# Tuning a minibinder against a DUF6924 domain

The starting design is a 71-residue, three-helix minibinder that rests mainly on its first two helices. Its target is a DUF6924 domain-containing protein from Dactylosporangium, possibly just one domain of it.

Target sequence: MLPEVSEEHGLLVRTDFSDDAAWDELCVHLQQILDNIHAILLPIDNPDHVGLTPAGLAGRITQSDVSHAFLADHVTFSDPERPLVAVDLYDDPGRAVRVTPAGFLNVQAGLTAGNVLFWEIAAHWTAEQGIYRQGVVSPPPYTNPHL

Starting design: VDVEEFLRFFLETFADLIDRFSRRRERRGRSAELTDRTLIMLASIALAYARLYFDNNGDPFPLNRFRRFRQ

Co-folded model of the target and the binder:
């Protein structure tokens, strides 16, 4: 069962339970990253979520104001870059993109603030061979009458 | 960079975030009032975006994205 999530939370669901030390280190690292925007990591360490997929997560989230979440899966723990799975819960529920900790702050802040849409991150992910690692997401240009 | 221009950008961004979060809460049947913790987070995000905007020397990291989400 997932807890209530607030706007300042970065929701992280553990789905691989093979390495507790790696999970603990990941949580410390991601919280340090979120400290830059005074956000709180909300790590879910419940074995009932073993193997949970992005689609499965989208089916379990009942809180309508949660726009996205992250999974830590077997790839997260086997790859030295620790790539998380970002999961859309708003526009295309269950849509997923890999995000490393280097890109985590931009994704969490951007989606939370509404500065980016999930598909914009996914497009950047495709251009970077499936993993969003860092940088500013720049959507295709369009007319803006005022700035 | 001009300090006044930086501050204007920051305050406008922060105000936009506050407005967006308040309206989102109202659409979901909740009070429009934001907690102090949420406000601190939004200010921190606005400051980070202001720094990115001016560190990129006018790279138009997207003021228009806030407009897109205001709908």
């Amino acid at each position: 069962m997932l807890p209530e999530v607030s706007e300042e939370h970065g929701l992280l669901v553990r789905t691989d339970f093979s390495d507790d030390a790696a999970w603990d280190e990941l949580c410390v690292h991601l919280q340090q990253i979120l400290d830059n925007i005074h956000a709180i990591l909300l790590p879910i360490d419940n074995p009932d979520h073993v193997g949970l997929t992005p689609a499965g997560l989208a089916g379990r989230i009942t809180q309508s104001d949660v726009s996205h979440a992250f999974l830590a899966d077997h790839v997260t723990f086997s790859d030295p870059e620790r790539p998380l799975v970002a999961v859309d819960l708003y526009d295309d529920p269950g849509r997923a993109v890999r995000v490393t900790p280097a890109g985590f702050l931009n994704v969490q802040a951007g989606l939370t603030a509404g500065n980016v849409l999930f598909w914009e991150i996914a497009a950047h992910w495709t251009a970077e061979q499936g993993i969003y690692r860092q940088g500013v997401v720049s959507p295709p240009p369009y007319t803006n009458p005022h700035l | 960079v001009d300090v006044e221009e930086f501050l204007r950008f920051f305050l406008e961004t922060f105000a936009d975030l506050i407005d967006r979060f308040s309206r989102r809460r109202e659409r979901r049947g909740r009070s429009a009032e934001l907690t102090d913790r949420t406000l601190i987070m939004l200010a921190s995000i606005a400051l980070a975006y202001a720094r990115l905007y001016f560190d990129n020397n006018g790279d138009p990291f997207p003021l228009n994205r806030f407009r897109r989400f205001r709908q």

Helix 1 runs past the target's Glu7 and Thr112 to Gly114, ending near its Ser64 and Asp65. Helix 2 covers the target's Glu8 and Ile37 to Ile40, while helix 3 reaches the target's Glu120 through Arg65. Nothing here was measured: the structures are predictions, and every outcome is inferred from them. Each step is compared with the working design, the best one up to that point.

## Helix 1 and the start of helix 3

Step 1 is R24K+P60N+P62F. The binder's Arg24 only grazes target Glu7 and Thr112, Pro62 brushes target Asn115, and Pro60 has no lasting contact. The variant scores above the start and becomes the working design.

The binder shifts. Lys24 hydrogen-bonds to target Ser67 and the backbone of Leu111 and Thr112. Phe62 lies against target Asn106 and Val116, with its backbone bonded to Asn115, while Asn60 stays free. Buried aromatic surface and an amine paired with backbone carbonyls are both plausible gains, but the credit cannot be divided.

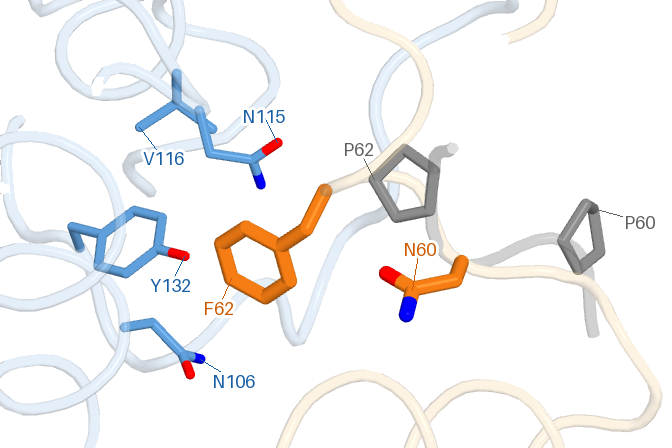
P62F and P60N near target Asn106, Asn115, Val116 and Tyr132, with old side chains gray, new ones orange and target residues blue. The close-ups each come from a single predicted structure, whose polar contacts are dashed; some don't hold up in repeat predictions, and the text doesn't count them.

Step 2, K24W+F61M+R67Y, replaces that bonded lysine, along with Phe61, which touches target Gly135 and Pro139, and Arg67, which has no regular partner. The predicted effect is roughly neutral, so the working design stays.

Trp24 keeps the backbone bonds and spreads over target Ser67, Tyr90, Gly114 and Leu117. Met61 meets target Val137, and Tyr67 finds nothing. The indole's extra surface may offset the lost Ser67 hydrogen bond.

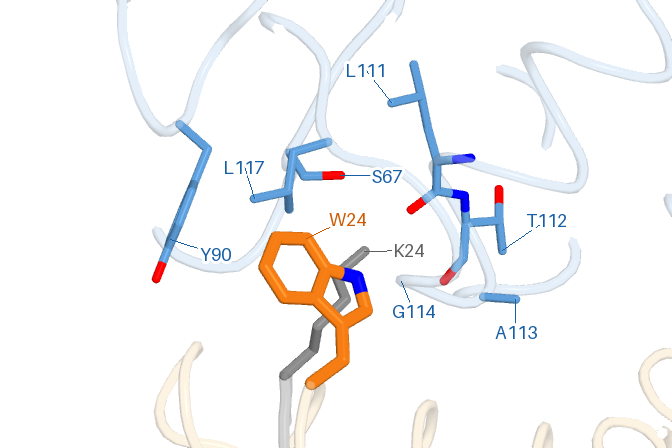
K24W among target Ser67, Tyr90, Leu111, Thr112, Gly114 and Leu117.

## The end of helix 1 and the tail

In step 3, R27N+R28E+I45V, all three original residues have partners. Arg27 engages target Tyr90 and forms a salt bridge with Asp91. Arg28 bonds to the target backbone at Ser64 and Val66, beside Asp65, and Ile45 touches target Ile37 and Ala109. This combination is expected to hurt badly.

The binder can no longer be placed reliably, so there are no new contacts to read. A glutamate facing an aspartate and backbone carbonyls is a likely problem, though the two shortened side chains may contribute.

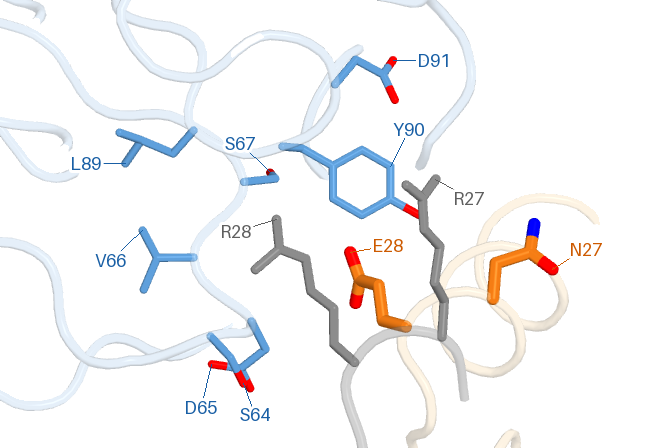
R28E and R27N with target Ser64 to Ser67, Tyr90 and Asp91.

Step 4 pairs the same change at Arg27 with mutations at Phe66 and Arg67, neither of which holds the target: R27N+F66R+R67H. It scores below the working design.

None of the new residues makes a lasting contact. Asparagine is probably too short to reach target Tyr90 and Asp91, although the tail mutations could also cost something.

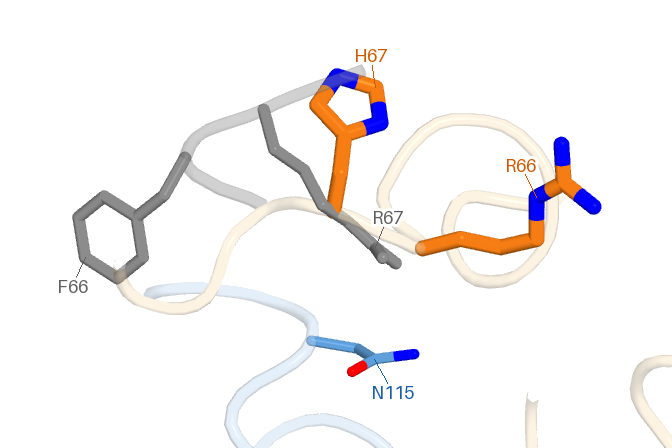
F66R and R67H near target Asn115.

## Around target Asn115

Step 5, A48V+F66L, changes the binder's Ala48 and Phe66, both without a consistent target partner. The predicted effect is positive, and both mutations are carried forward.

Val48 just reaches target Asn36 and Ile37, and Leu66 skims Asn115. Elsewhere, the binder's Arg20 gains a bond to the Asn115 backbone, and Phe61 meets target Ile121. Since the direct contacts are so light, the benefit may come from how the helices settle.

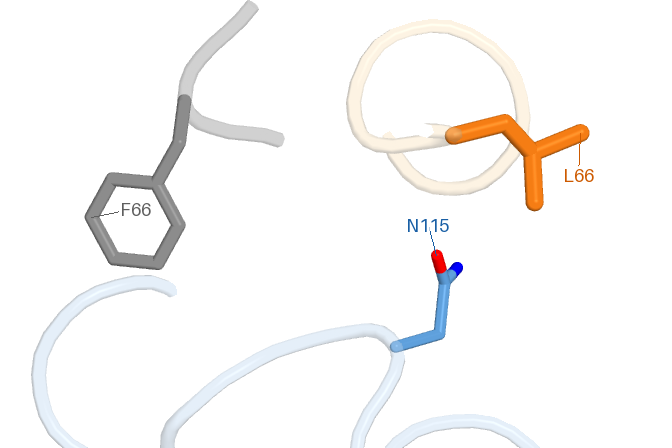
F66L beside target Asn115.

Step 6 is R20K alone. Arg20 lies along target Gly114 and Asn115, hydrogen-bonding to both the side chain and the backbone of the latter. Lysine scores above arginine and joins the working design.

Lys20 keeps these contacts except the backbone bond, and the binder's Arg25 regains close contact with target Glu7. The slimmer side chain may let helix 1 seat better, but the contacts do not clearly explain the gain.

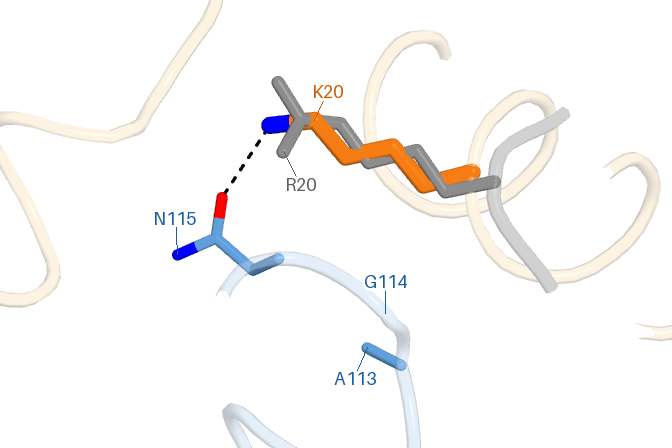
R20K next to target Ala113, Gly114 and Asn115.

## The glutamates and helix 2

Step 7 is R25L+S44H+R70L. Arg25 forms a salt bridge with target Glu7, Ser44 touches target Ile37 and hydrogen-bonds to His38, and Arg70 is unpaired. The set is expected to hurt and is not kept.

Both leucines stay clear of the target. His44 still touches Ile37 and His38, but without the hydrogen bond. The binder's Lys24 picks up a salt bridge to Glu7, apparently too little to make up for the lost polar interactions.

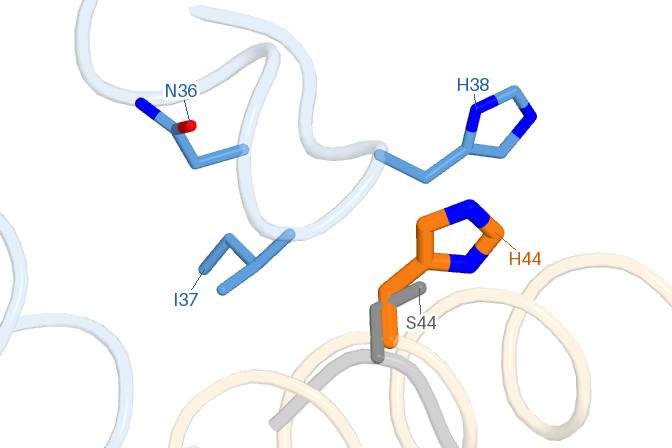
S44H facing target Asn36, Ile37 and His38.

Step 8, R65M, changes only the helix 3 arginine that lies across target Asn115 and Val116 and pairs with Glu120. Its predicted effect is negative.

Met65 retains just the Val116 contact. Methionine can imitate arginine's aliphatic stem but not its charged tip, which suggests that the salt bridge matters.

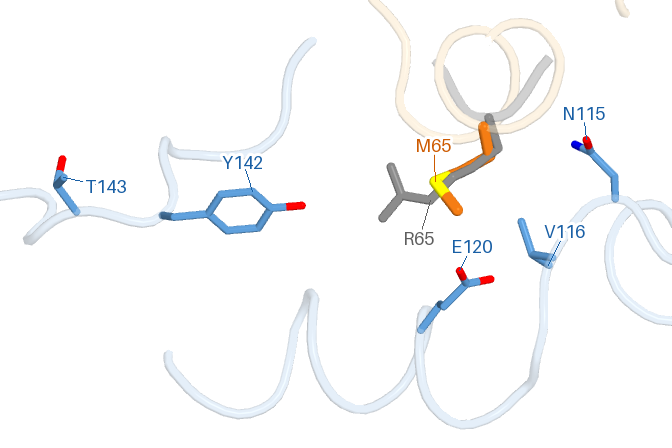
R65M near target Asn115, Val116 and Glu120.

Step 9 is another single mutation, T38I, at a threonine that hydrogen-bonds to target Glu8. It scores far below the working design, and the prediction settles on no trustworthy arrangement.

Isoleucine keeps the beta branch but trades the hydroxyl for a larger, greasy group. That probably deprives the carboxylate of a partner and may crowd it too.

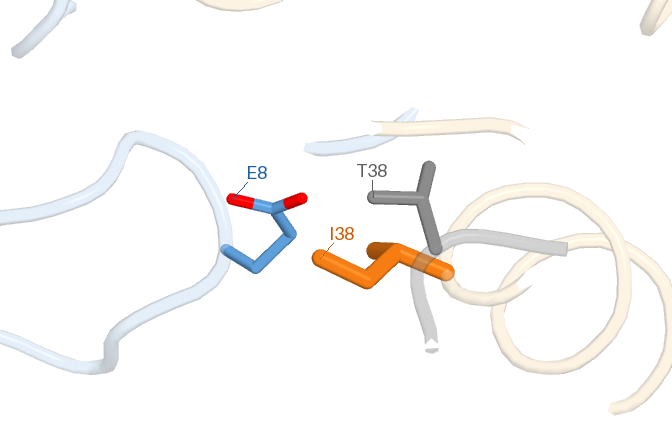
T38I modelled on the working design's pose beside target Glu8.

## Both sides of the Thr112 to Val116 stretch

Step 10 combines I40N+Y49Q+F62I. Ile40 rests on target His38, and Tyr49 hydrogen-bonds to target Asn115. Phe62 by now sits among target Asn106, Val107, Gly110, Val116, Ile121 and Tyr132. The predicted effect is strongly negative.

Asn40 loses touch, Gln49 merely brushes Asn115, and Ile62 is out of the pocket, grazing target Val136 and Val137. The vacated pocket is the leading suspect, as a short branched chain is a poor substitute for a flat ring, but all three sites lose contact.

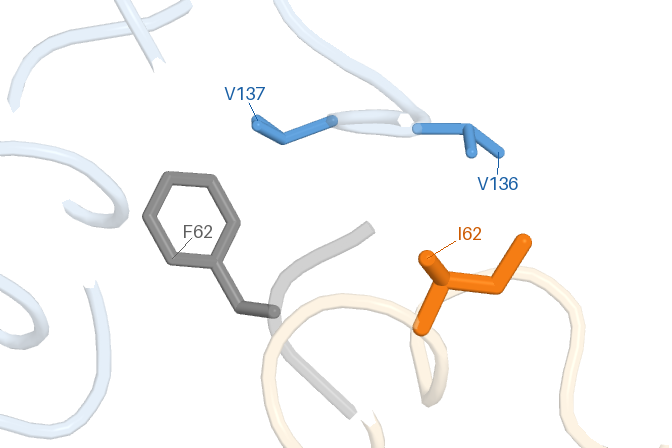
F62I with target Val136 and Val137.

Step 11, K20H+R25H+I40L, alters Lys20 with its bond to target Asn115, Arg25 with its bridge to target Glu7, and Ile40 on target His38. It is expected to hurt considerably.

All three replacements touch the same neighbours, yet the hydrogen bond and salt bridge disappear, as does the bond from the binder's Tyr49 to Asn115. Histidine is shorter and mostly uncharged, so it likely occupies these sites without supplying their chemistry.

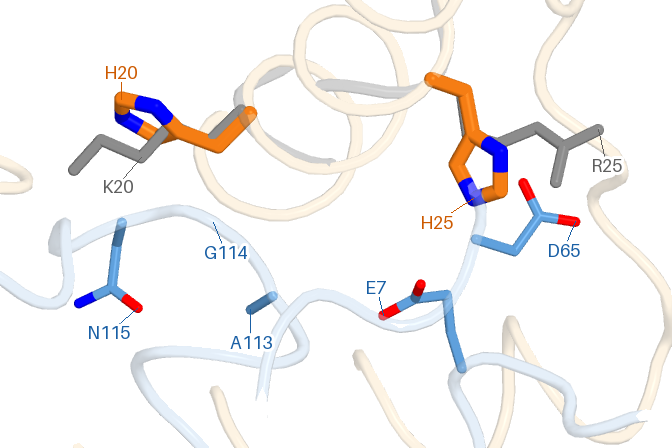
K20H and R25H near target Glu7, Gly114 and Asn115.

Step 12 is L17M+F21L+D59E. Leu17 touches target Asn115. Phe21 covers target Glu7, Thr112 and Ala113 and shares a main-chain hydrogen bond with Ala113, while Asp59 skims target Val137 to Pro139. The variant scores far below the working design.

Met17 moves to Ala113, Leu21 keeps only Glu7, and Glu59 just reaches Val137. The binder's Lys20 also lets go of Asn115. Without the ring, helix 1 may sit differently against this stretch, though F21L is not tested alone.

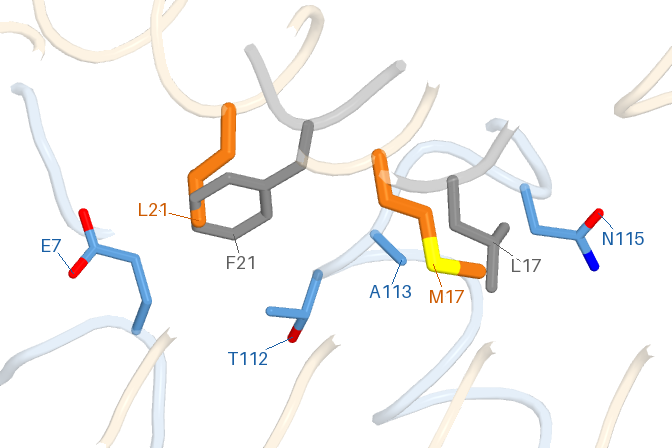
F21L and L17M with target Glu7, Thr112, Ala113 and Asn115.

Step 13, K24R+F69Y, restores arginine in place of the lysine bonded to target Ser67, Leu111 and Thr112, and changes the unengaged Phe69. The predicted effect is negative, and large.

Arg24 keeps the backbone bonds but misses Ser67, Tyr69 stays free, and the binder's Phe21 loses Ala113. Size alone is an unlikely cause, since tryptophan was tolerated in step 2. The guanidinium's geometry may displace helix 1, though F69Y could share the blame.

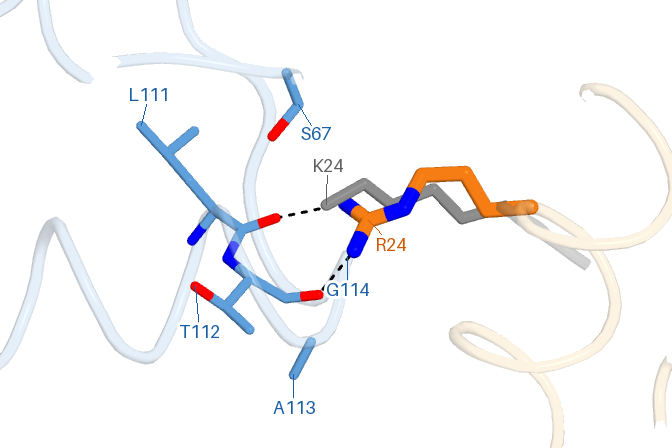
K24R beside target Ser67, Leu111, Thr112 and Ala113.

Step 14 tests F21R by itself, replacing the ring over target Glu7, Thr112 and Ala113. The mutation is expected to hurt.

Arg21 retains those contacts and adds a salt bridge to Glu7 and a bond to the Thr112 backbone. However, the binder's Lys24 loses its own Thr112 bond, and Arg28 loses close contact with target Asp65. The arginine may be competing with its neighbours for partners, while being costlier to bury than phenylalanine.

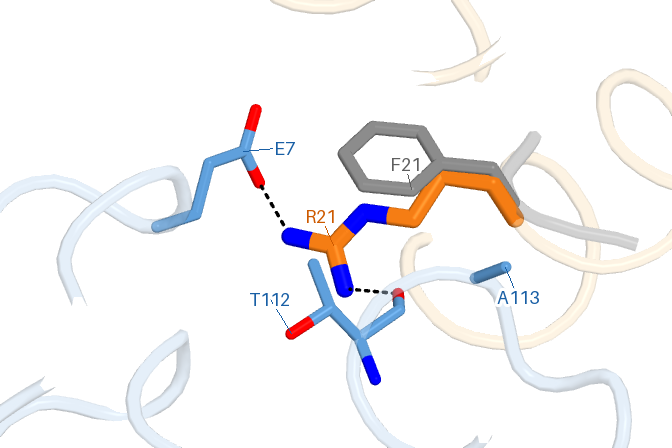
F21R with target Glu7, Thr112 and Ala113.

## Helix 3

Step 15, K20N+F62D, replaces the lysine bonded to target Asn115 and the ring in the pocket by target Val116. It scores far below the working design.

The binder shifts, leaving Asn20 touching only target Gly114 and Asp62 at the fringe of target Ser138 and Pro139. The binder's Arg68 finds target Asn115 and Glu120, but Phe61 loses Glu120 and His124. A carboxylate is probably unwelcome in the largely nonpolar pocket, and the shorter residue at 20 may add to the loss.

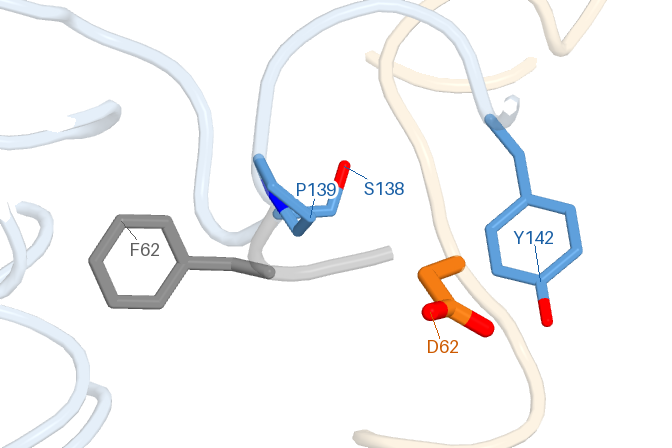
F62D near target Ser138, Pro139 and Tyr142.

Step 16, N64R+R65D, changes the unpaired Asn64 and the arginine bridging to target Glu120. The predicted effect is negative.

Neither new residue holds the target, and the binder's Tyr49 loses its bond to target Asn115. Moving the positive charge back one position does not preserve the bridge, and Asp65 on the binder may repel Glu120.

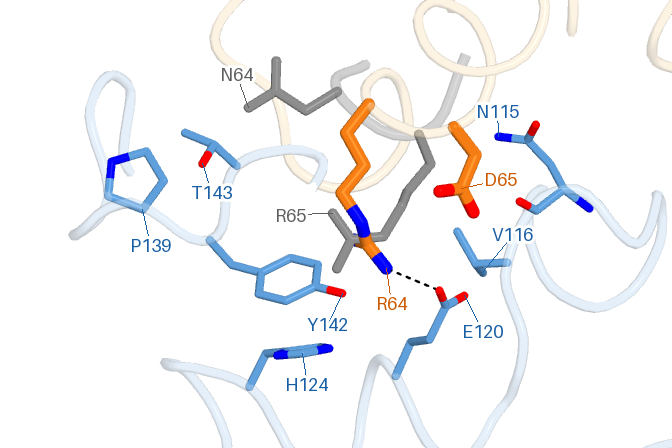
R65D and N64R near target Asn115, Val116, Glu120 and His124.

## The resulting interface

The best design overall is the one from step 6, carrying R20K+R24K+A48V+P60N+P62F+F66L. It scores far above the start, and its interface is predicted with confidence.

Final design: VDVEEFLRFFLETFADLIDKFSRKRERRGRSAELTDRTLIMLASIALVYARLYFDNNGDNFFLNRLRRFRQ

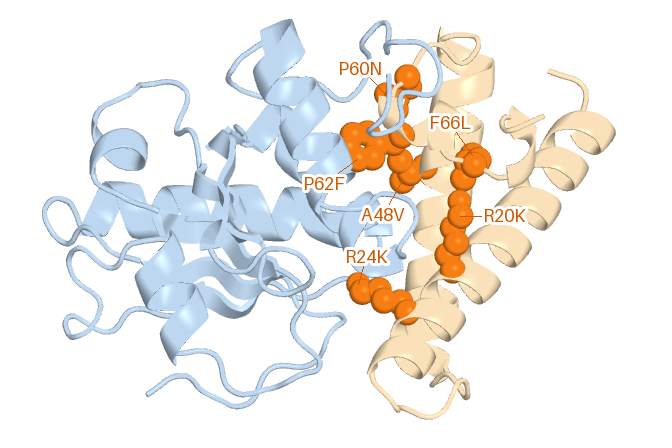
The final complex, with the target pale blue, the binder pale orange and side chains that differ from the start as orange spheres.

The predictions favor a binder that grips the target's Thr112 to Val116 stretch from several sides. They prefer Phe21 over target Thr112 and Ala113, and Phe62 in the pocket lined by target Val107, Val116, Ile121 and Tyr132. Lysine suits position 20, by target Asn115, and position 24, by the Leu111 and Thr112 backbone, where tryptophan also appears tolerable.

Around that centre, they favor Arg25 for target Glu7, Arg27 and Arg28 toward target Tyr90 and Asp65, and Arg65 for target Glu120. Helix 2 appears to need the Thr38 hydroxyl at target Glu8, supported by Ser44 and Tyr49 as hydrogen bonders and Ile45 against target Ile37.

The clearest things to avoid, each tested alone, are isoleucine at 38, methionine at 65, and arginine at 20 or 21. Combined mutations also argue against acidic residues at 28, 62 or 65, smaller replacements for Phe21 or Phe62, and a return to arginine at 24.